Engineer: The target is a Fis family transcriptional regulator from Pseudomonas: MPPGKRELARIERRLMTTLTEACETAKGEIEGFTWLTHAADLNALAETLNVIWVFETQADRKRALVNAKARIFELTALALNEANIDLIPSNLNVRFDSEEECQRTHGGDWNTRLTQSRVSKGG

The starting design is a 64-residue minibinder: MRRRRYRIRVAFRVLSGYGSENFHFSAWAETREEAERIKALLEEVLSRLPGVEVVYIRVVEEEV

Modelled complex:
């Protein structure tokens, strides 16, 4: 039985909180990490959840892909679990980006860059 | 020697014709007064932006 509107709203509010706490934790642990975003349809989380972890520079992003990827997946999964969302870890769509690349390609316009990223164009 | 830091936890949405994107941010300040000023500025700035919904901005004391 799918959750009702009130339960989905509660889950959404919890997820906003738990991902912000994950952001705070990661900012204390991972060099160059700055902020994160997510988008999801709560009625289809496994298929639609997209989490982007943003770093200051491309060098920071590349270093994190080598040294912190497992931790970032762990923090993402913990945040989802704390919001009562259970997903198979292999289904997590977690991406790494940087302010430097957004500045280079979109002049710092994250709204445009995030919209383009949702259509999954390869780089 | 002891240093106290204050964390500012920020979550907000940007709504558009294509859906929404949810932003998660954390900052710090050395004093509560500075943290509260940052919170107030963020509330003012974000509340004026069309399509933006502030979910919360919260100051949390970090103990060393």
């Amino acid at each position: 039985m799918p959750p009702g509107k009130r339960e989905l709203a509660r889950i959404e509010r919890r997820l906003m909180t738990t991902l912000t706490e994950a952001c705070e934790t990661a900012k204390g642990e991972i060099e160059g990490f700055t902020w994160l975003t997510h988008a999801a349809d709560l009625n289809a989380l496994a298929e639609t959840l997209n989490v982007i972890w943003v770093f200051e520079t491309q060098a920071d992003r590349k270093r994190a892909l080598v040294n912190a990827k497992a931790r970032i997946f762990e923090l993402t999964a913990l945040a989802l679990n704390e919001a009562n969302i259970d997903l198979i870890p292999s289904n997590l769509n977690v991406r790494f980006d940087s302010e430097e690349e957004c500045q280079r390609t979109h002049g710092g316009d994250w709204n445009t860059r995030l919209t383009q990223s949702r259509v999954s164009k390869g780089g | 020697m002891r240093r106290r830091r204050y964390r500012i936890r920020v979550a907000f949405r940007v709504l558009s014709g294509y859906g929404s994107e949810n932003f998660h941010f954390s900052a710090w300040a050395e004093t509560r007064e500075e943290a509260e000023r940052i919170k107030a500025l963020l509330e003012e700035v974000l509340s004026r932006l069309p399509g933006v919904e502030v979910v919360y901005i919260r100051v949390v004391e970090e103990e060393v």

Where do they meet?

Analyst: The binder's second strand pairs with a target strand, binder Asn22 and His24 making backbone hydrogen bonds to target His38 and Leu36. Its first and third strands lie against the target helix carrying Glu12, Met16, Thr20 and Glu24, and a loop reaches target Arg118. These structures, like every gain or loss in binding, are computed estimates rather than measurements.

Engineer: The first trial makes the binder replacements H24K, in the second strand, and Y56A, in the third. What happens?

Analyst: Computed binding goes down sharply. Binder His24 nestles among target Met16, Leu19, Thr20 and Leu36 and hydrogen-bonds to Thr20 and His38, while binder Tyr56 covers target Thr17 and Thr20. The variant cannot be placed reliably. A flexible, charged lysine probably fits poorly there, and alanine offers little surface, but their effects cannot be separated.

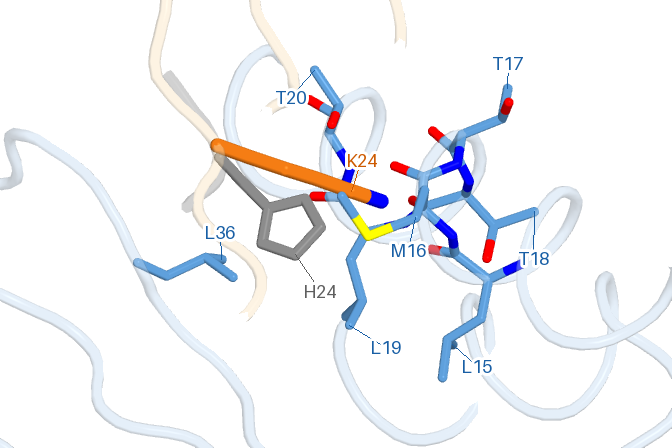
H24K on the earlier pose near target Met16, Thr20 and Leu36, with the old side chain gray, the new one orange and target residues blue. Dashes in these pictures mark polar contacts in a single prediction; the discussion ignores those that don't recur across predictions.

Engineer: What about E21L, N22P, V55Y and Y56G?

Analyst: They are expected to hurt badly, and no trustworthy pose emerges. Proline lacks the backbone NH used in strand pairing, so it may break the link from binder position 22 to target His38. Leucine also cannot copy binder Glu21's hydrogen bond to target Thr37, and the other replacements reshape the surface facing the target helix.

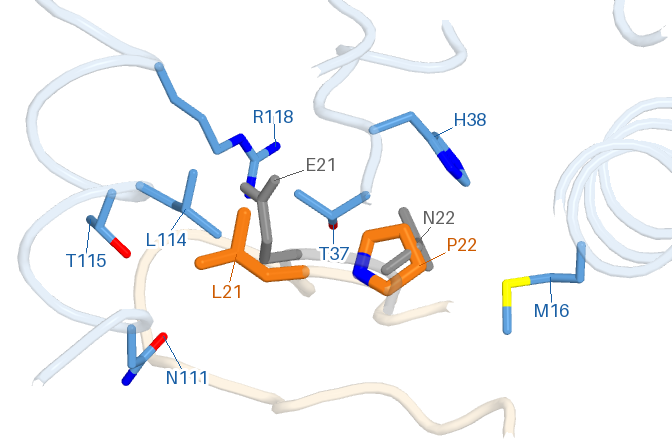
N22P and E21L beside target Met16, Thr37, His38 and Leu114.

Engineer: And V10H, in the first strand, with H24W?

Analyst: Computed binding falls a long way, leaving the pose uncertain. Binder Val10 only grazes target Thr20, whereas binder His24 is closely surrounded. Tryptophan may be too bulky for that space, though V10H could also disturb the binder's fold.

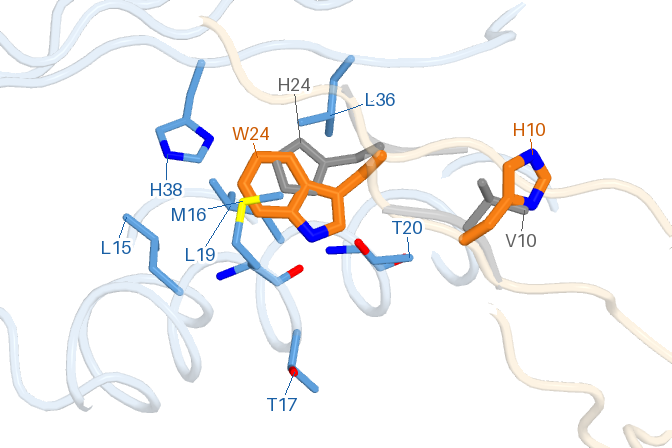
H24W and V10H on the earlier pose, near target Met16, Thr20 and His38.

Engineer: How do R7L, R9V, F12V and E21Q fare?

Analyst: They are expected to hurt, so the starting design stays. Binder Leu7 and Val9 still touch target Glu24, but binder Arg9's salt bridges to target Glu21 and Glu24 disappear, and binder Ser26 loses its hold on target Glu24 and Lys27. Binder Gln21 keeps the hydrogen bond to target Thr37, and position 12 stays peripheral. Lost charge pairing is a plausible cause.

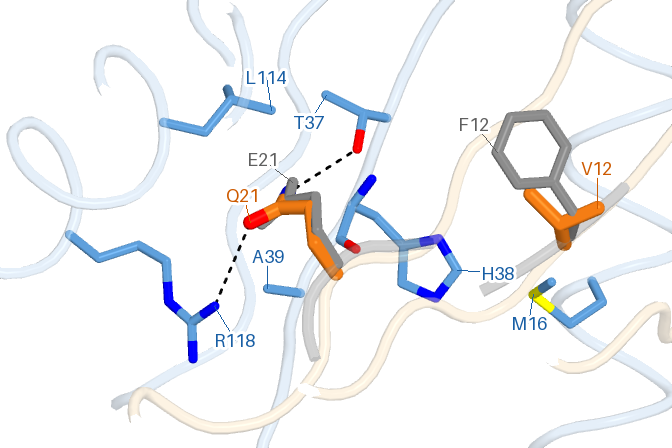
E21Q and F12V with target Met16, Thr37, His38 and Leu114.

Engineer: What do E21W and V55Y do?

Analyst: Computed binding goes up, making this the best design so far. Where binder Glu21 reached target Thr37 and Leu114, Trp21 also spreads over His38, Ala39, Asn50 and Ile52. Burying that partly hydrophobic patch probably outweighs the lost hydrogen bond to Thr37. Binder Tyr55 keeps valine's contact with target Met16 and adds a hydrogen bond to target Glu12. Either replacement could drive the gain, and both carry forward.

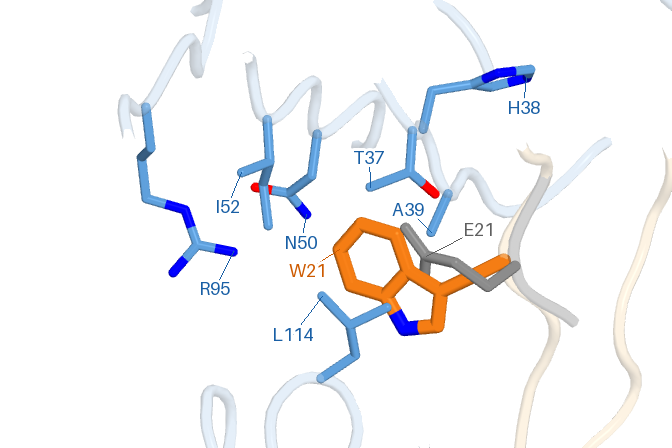
E21W among target Thr37, Ala39, Asn50, Ile52 and Leu114.

Engineer: From there, what about N22Y and F25K, both in the second strand?

Analyst: The pair is expected to hurt considerably. Binder Tyr22 keeps the backbone pairing but trades asparagine's side-chain hydrogen bonds with target His38 for bonding and packing with target Glu12. Binder Lys25 rests on target Trp35, as phenylalanine did. Elsewhere, binder Arg9 loses its salt bridge to target Glu21 while binder Arg7 gains one to target Glu24. These exchanges do not clearly explain so large a drop.

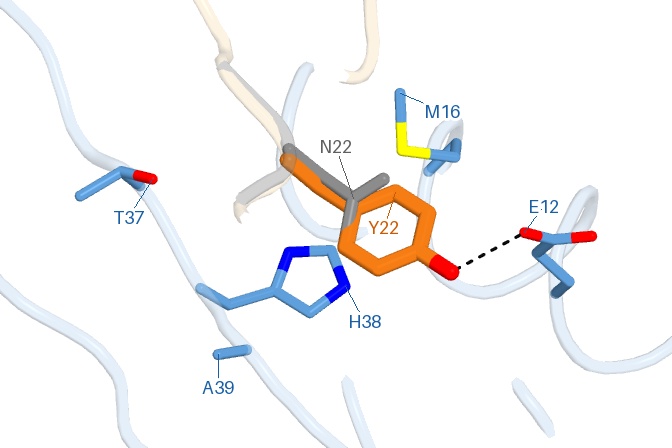
N22Y beside target Glu12, Met16 and His38.

Engineer: And R7E with V10A, in the first strand?

Analyst: Computed binding goes down. Binder Arg7 lay against target Glu24; now Glu7 does, with binder Glu62 also close, so repulsion is a likely contributor. Binder Arg9 also lets go of target Thr20 and Glu21. Binder Ala10, like the valine, hardly meets the target.

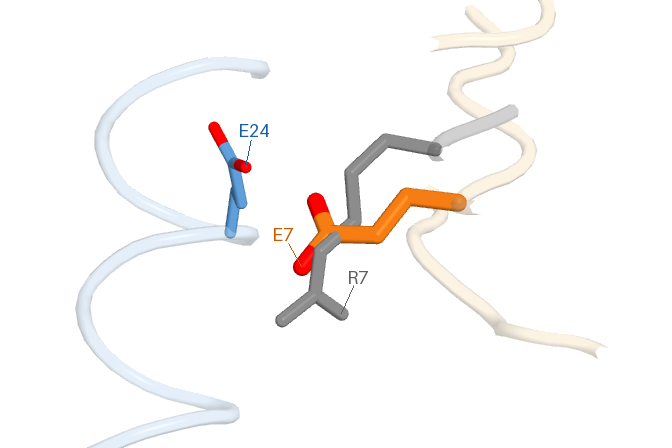
R7E next to target Glu24.

Engineer: What comes of F12S and W21L?

Analyst: Computed binding drops steeply, with no dependable pose. Leucine is hydrophobic but probably too small to cover binder Trp21's patch around target Ile52 and Leu114. Binder Phe12 only brushes target Met16, though serine there might weaken the fold.

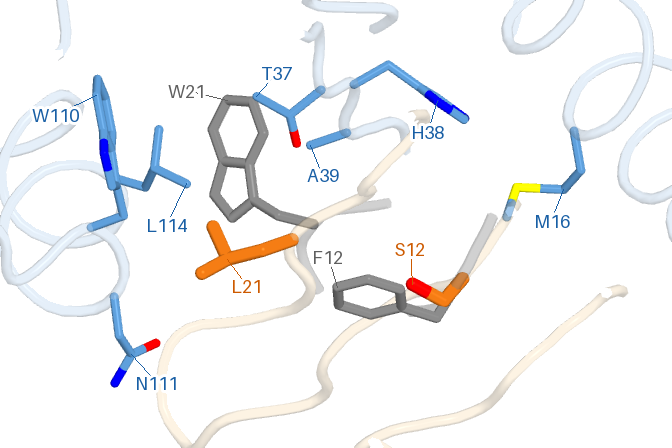
W21L and F12S on the earlier pose, near target Met16, Thr37 and Leu114.

Engineer: Suppose the trial is N22P with S26T.

Analyst: That is expected to hurt greatly, and the binder's placement becomes unclear. Proline again threatens the pairing with target His38. Binder Ser26 hydrogen-bonds to target Glu24 and Lys27, and threonine adds a methyl group there, but its own effect is unknown.

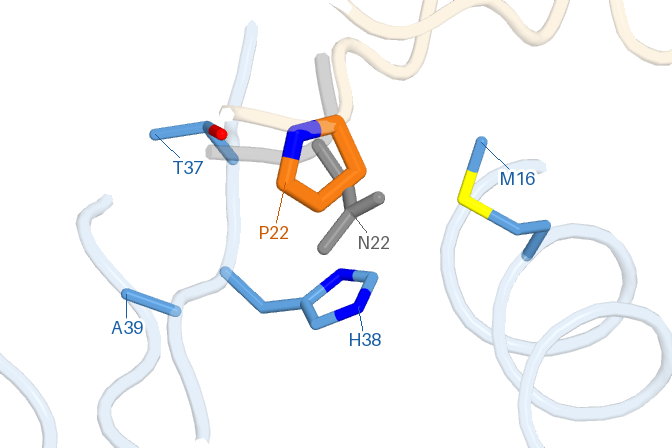
N22P opposite target Met16, Thr37 and His38.

Engineer: What about the consecutive replacements N22P, F23G, H24K and F25Y?

Analyst: Computed binding goes far down, and the binder sits differently. Binder Pro22 no longer pairs with target His38, and binder Gly23 gives up phenylalanine's packing against target Trp35 and Leu114. Binder Lys24 pairs with target Ala40 instead of Leu36, while binder Tyr25 lies by target Met16 and His38 instead of Trp35. The original stretch seems to set how the strands align.

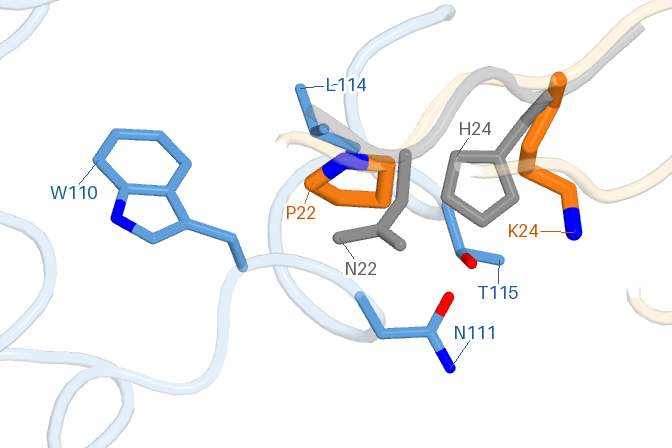
H24K and N22P near target Leu114 and Thr115, with the old binder laid onto the new pose.

Engineer: How does W21F with H24T compare?

Analyst: It is expected to hurt severely, and no pose is convincing. Phenylalanine offers less surface than binder Trp21. Threonine can hydrogen-bond, but is probably too short to span target Thr20 and His38 as binder His24 does.

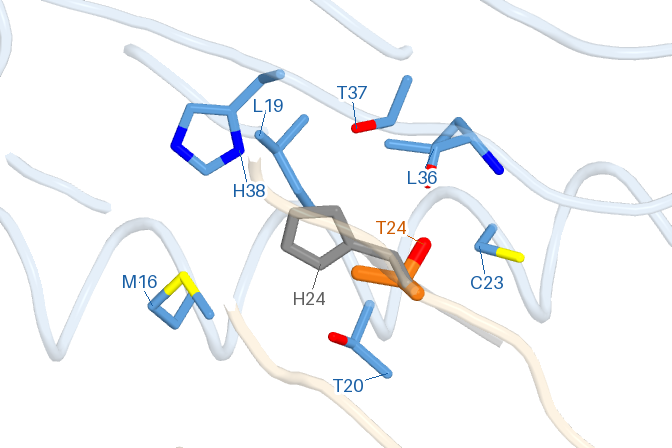
H24T on the earlier pose, among target Thr20, Leu36 and His38.

Engineer: And R9L with S26N?

Analyst: Down goes computed binding, by a wide margin. Binder Leu9 scarcely reaches the helix and cannot form arginine's salt bridges to target Glu21 and Glu24. Binder Asn26 touches target Glu24 and Lys27 but lacks serine's hydrogen bond to Glu24. A new salt bridge from binder Arg7 to that glutamate apparently does not compensate.

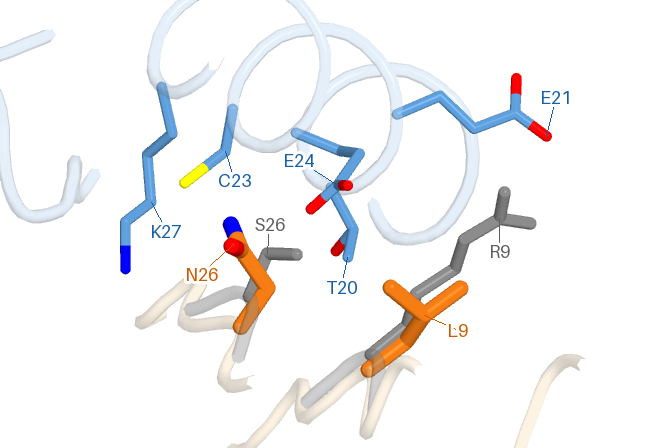
S26N and R9L facing target Thr20, Glu21, Glu24 and Lys27.

Engineer: What follows from A11L, F12Y, R13V and F23Y?

Analyst: These are expected to hurt a great deal, leaving no reliable pose. Valine cannot make binder Arg13's salt bridge to target Glu12, and tyrosine adds a hydroxyl where binder Phe23 meets target Trp35 and Leu114. That greasy spot may disfavor a polar group, but the larger side chains at binder positions 11 and 12, previously marginal contacts, could matter too.

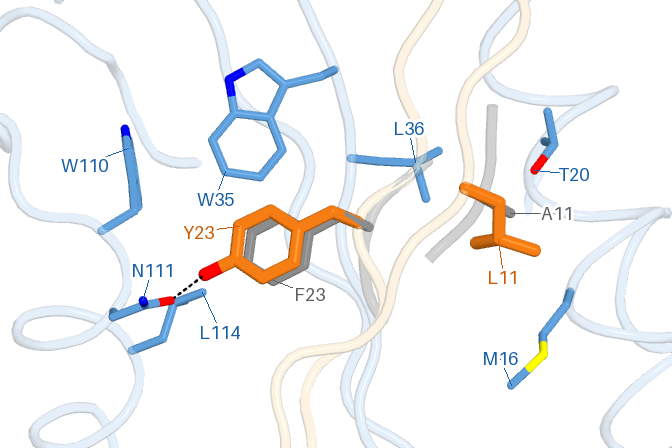
F23Y and A11L with target Met16, Thr20, Trp35 and Leu114.

Engineer: How about S20P, N22Y, F25K and Y56F?

Analyst: Together they are expected to help, and all four enter the best design so far. Binder Ser20 hardly touched the target, but Pro20's backbone hydrogen-bonds to target Arg118, and binder Tyr18 settles against target Arg118 and Val119. Binder Phe56 covers target Met16 and Thr20 as well as Thr17. Binder Tyr22 again reaches target Glu12, and binder Lys25 stays on target Trp35.

Since N22Y and F25K lowered computed binding as a pair, S20P, Y56F or both must make the difference. Proline may steady the neighboring loop, and phenylalanine may sit more snugly on the helix.

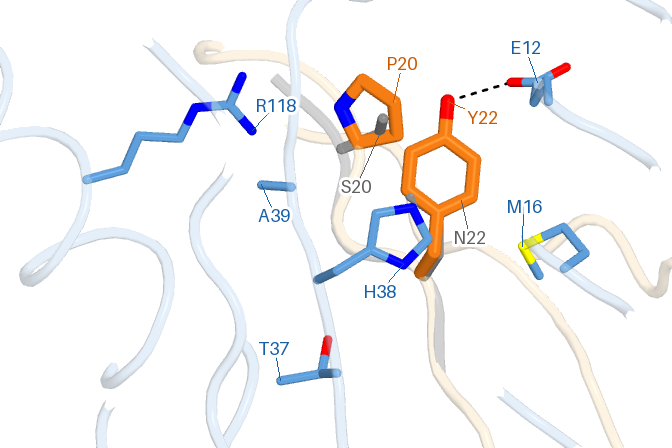
N22Y and S20P with target Glu12, Met16, His38 and Arg118.

Engineer: On that design, what do W21F, H24L, K25M and S26T do?

Analyst: Computed binding goes down heavily, and the pose is unresolved. Leucine cannot supply binder His24's side-chain hydrogen bonds, and phenylalanine shrinks the ring at position 21. Both are suspects, although the replacements facing target Trp35 and Glu24 cannot be cleared.

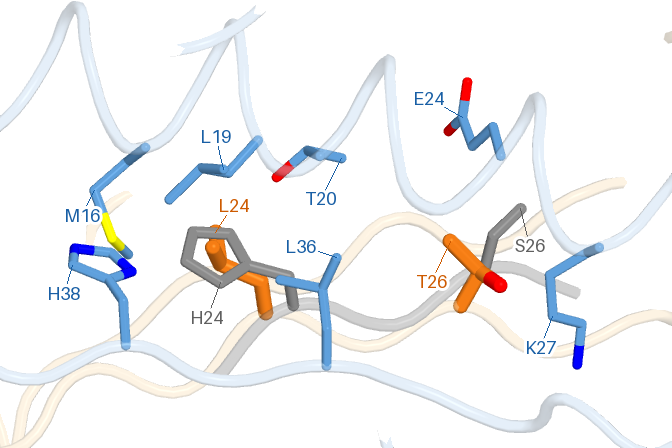
H24L and S26T near target Thr20, Glu24, Lys27 and His38.

Engineer: And R13L, L15E, A27G and V59I, spread over all three strands?

Analyst: Computed binding goes up, so this becomes the best design so far. None of the new residues touches the target consistently, and binder Arg13's salt bridge to target Glu12 is gone. Elsewhere, binder Arg9 bridges to target Glu21 again, binder Ser26 regains a hydrogen bond to target Glu24, and binder Arg58 adds one to target Thr17. The benefit may be indirect, and no single replacement can be credited.

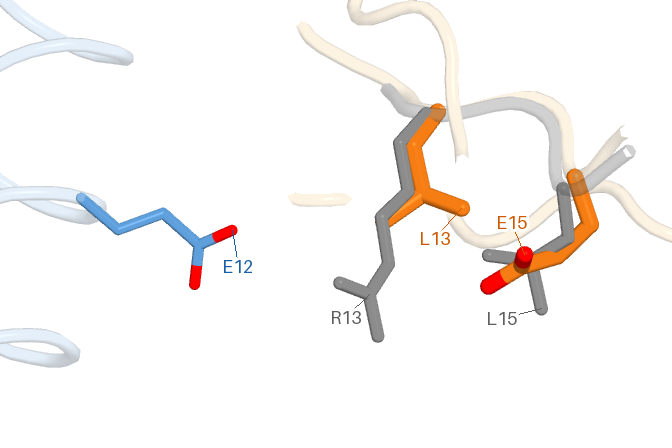
R13L and L15E with target Glu12.

Engineer: What about Y22E and Y55Q?

Analyst: They are expected to hurt substantially, and the variant finds no settled position. Both binder tyrosines hydrogen-bond to target Glu12 and lean on target Met16. The replacements remove those rings, and a glutamate would probably repel Glu12.

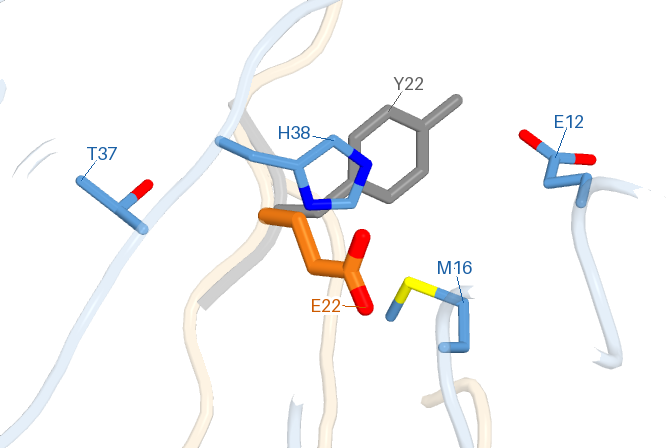
Y22E on the earlier pose, beside target Glu12, Met16 and His38.

Engineer: And W21F, H24R, S26T and F56H?

Analyst: Computed binding falls sharply, without a credible pose. Arginine is probably too long for binder His24's niche, position 21 again loses surface, and histidine is more polar than binder Phe56 against target Met16. Their shares, and that of S26T, cannot be separated.

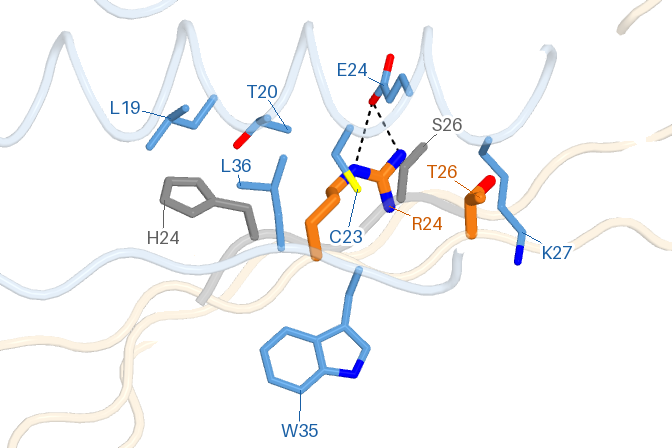
H24R and S26T among target Leu19, Thr20, Glu24, Lys27 and Leu36.

Engineer: Which design is best overall?

Analyst: The one carrying R13L, L15E, S20P, E21W, N22Y, F25K, A27G, V55Y, Y56F and V59I. Its predicted binding is far better than the starting design's, and its interface is modelled with confidence. Its sequence is: MRRRRYRIRVAFLVESGYGPWYFHKSGWAETREEAERIKALLEEVLSRLPGVEVYFIRIVEEEV

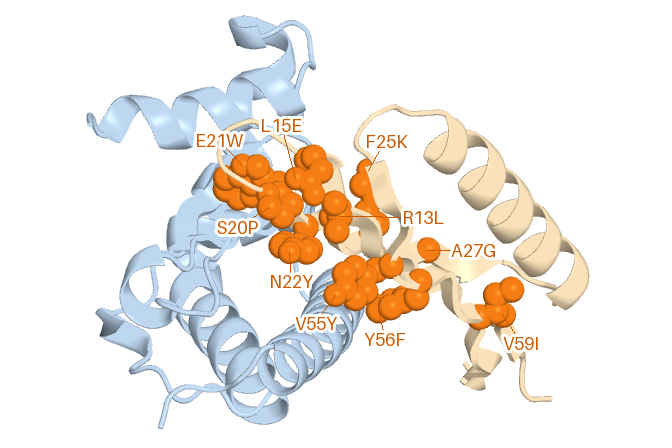
The whole final complex, with the target pale blue, the binder pale orange and side chains that differ from the start as orange spheres.

Engineer: So what does this target want from a binder?

Analyst: The predictions favor a strand paired with target Leu36 and His38, carrying a broad tryptophan at binder position 21, phenylalanine at 23, and a histidine at 24 that both packs and hydrogen-bonds. Along the target helix, they favor binder tyrosines at 22 and 55 near target Glu12, phenylalanine at 56 over target Met16 and Thr20, and arginines at 7 and 9 with serine at 26 near target Glu24. Binder Tyr22 is favored only alongside Pro20 and Phe56, with Tyr18 against target Arg118.

They disfavor proline at binder position 22, replacing His24, shrinking Trp21, removing Arg9, and acidic side chains facing target Glu12 or Glu24. Every trial combines replacements, so each of these preferences is an inference.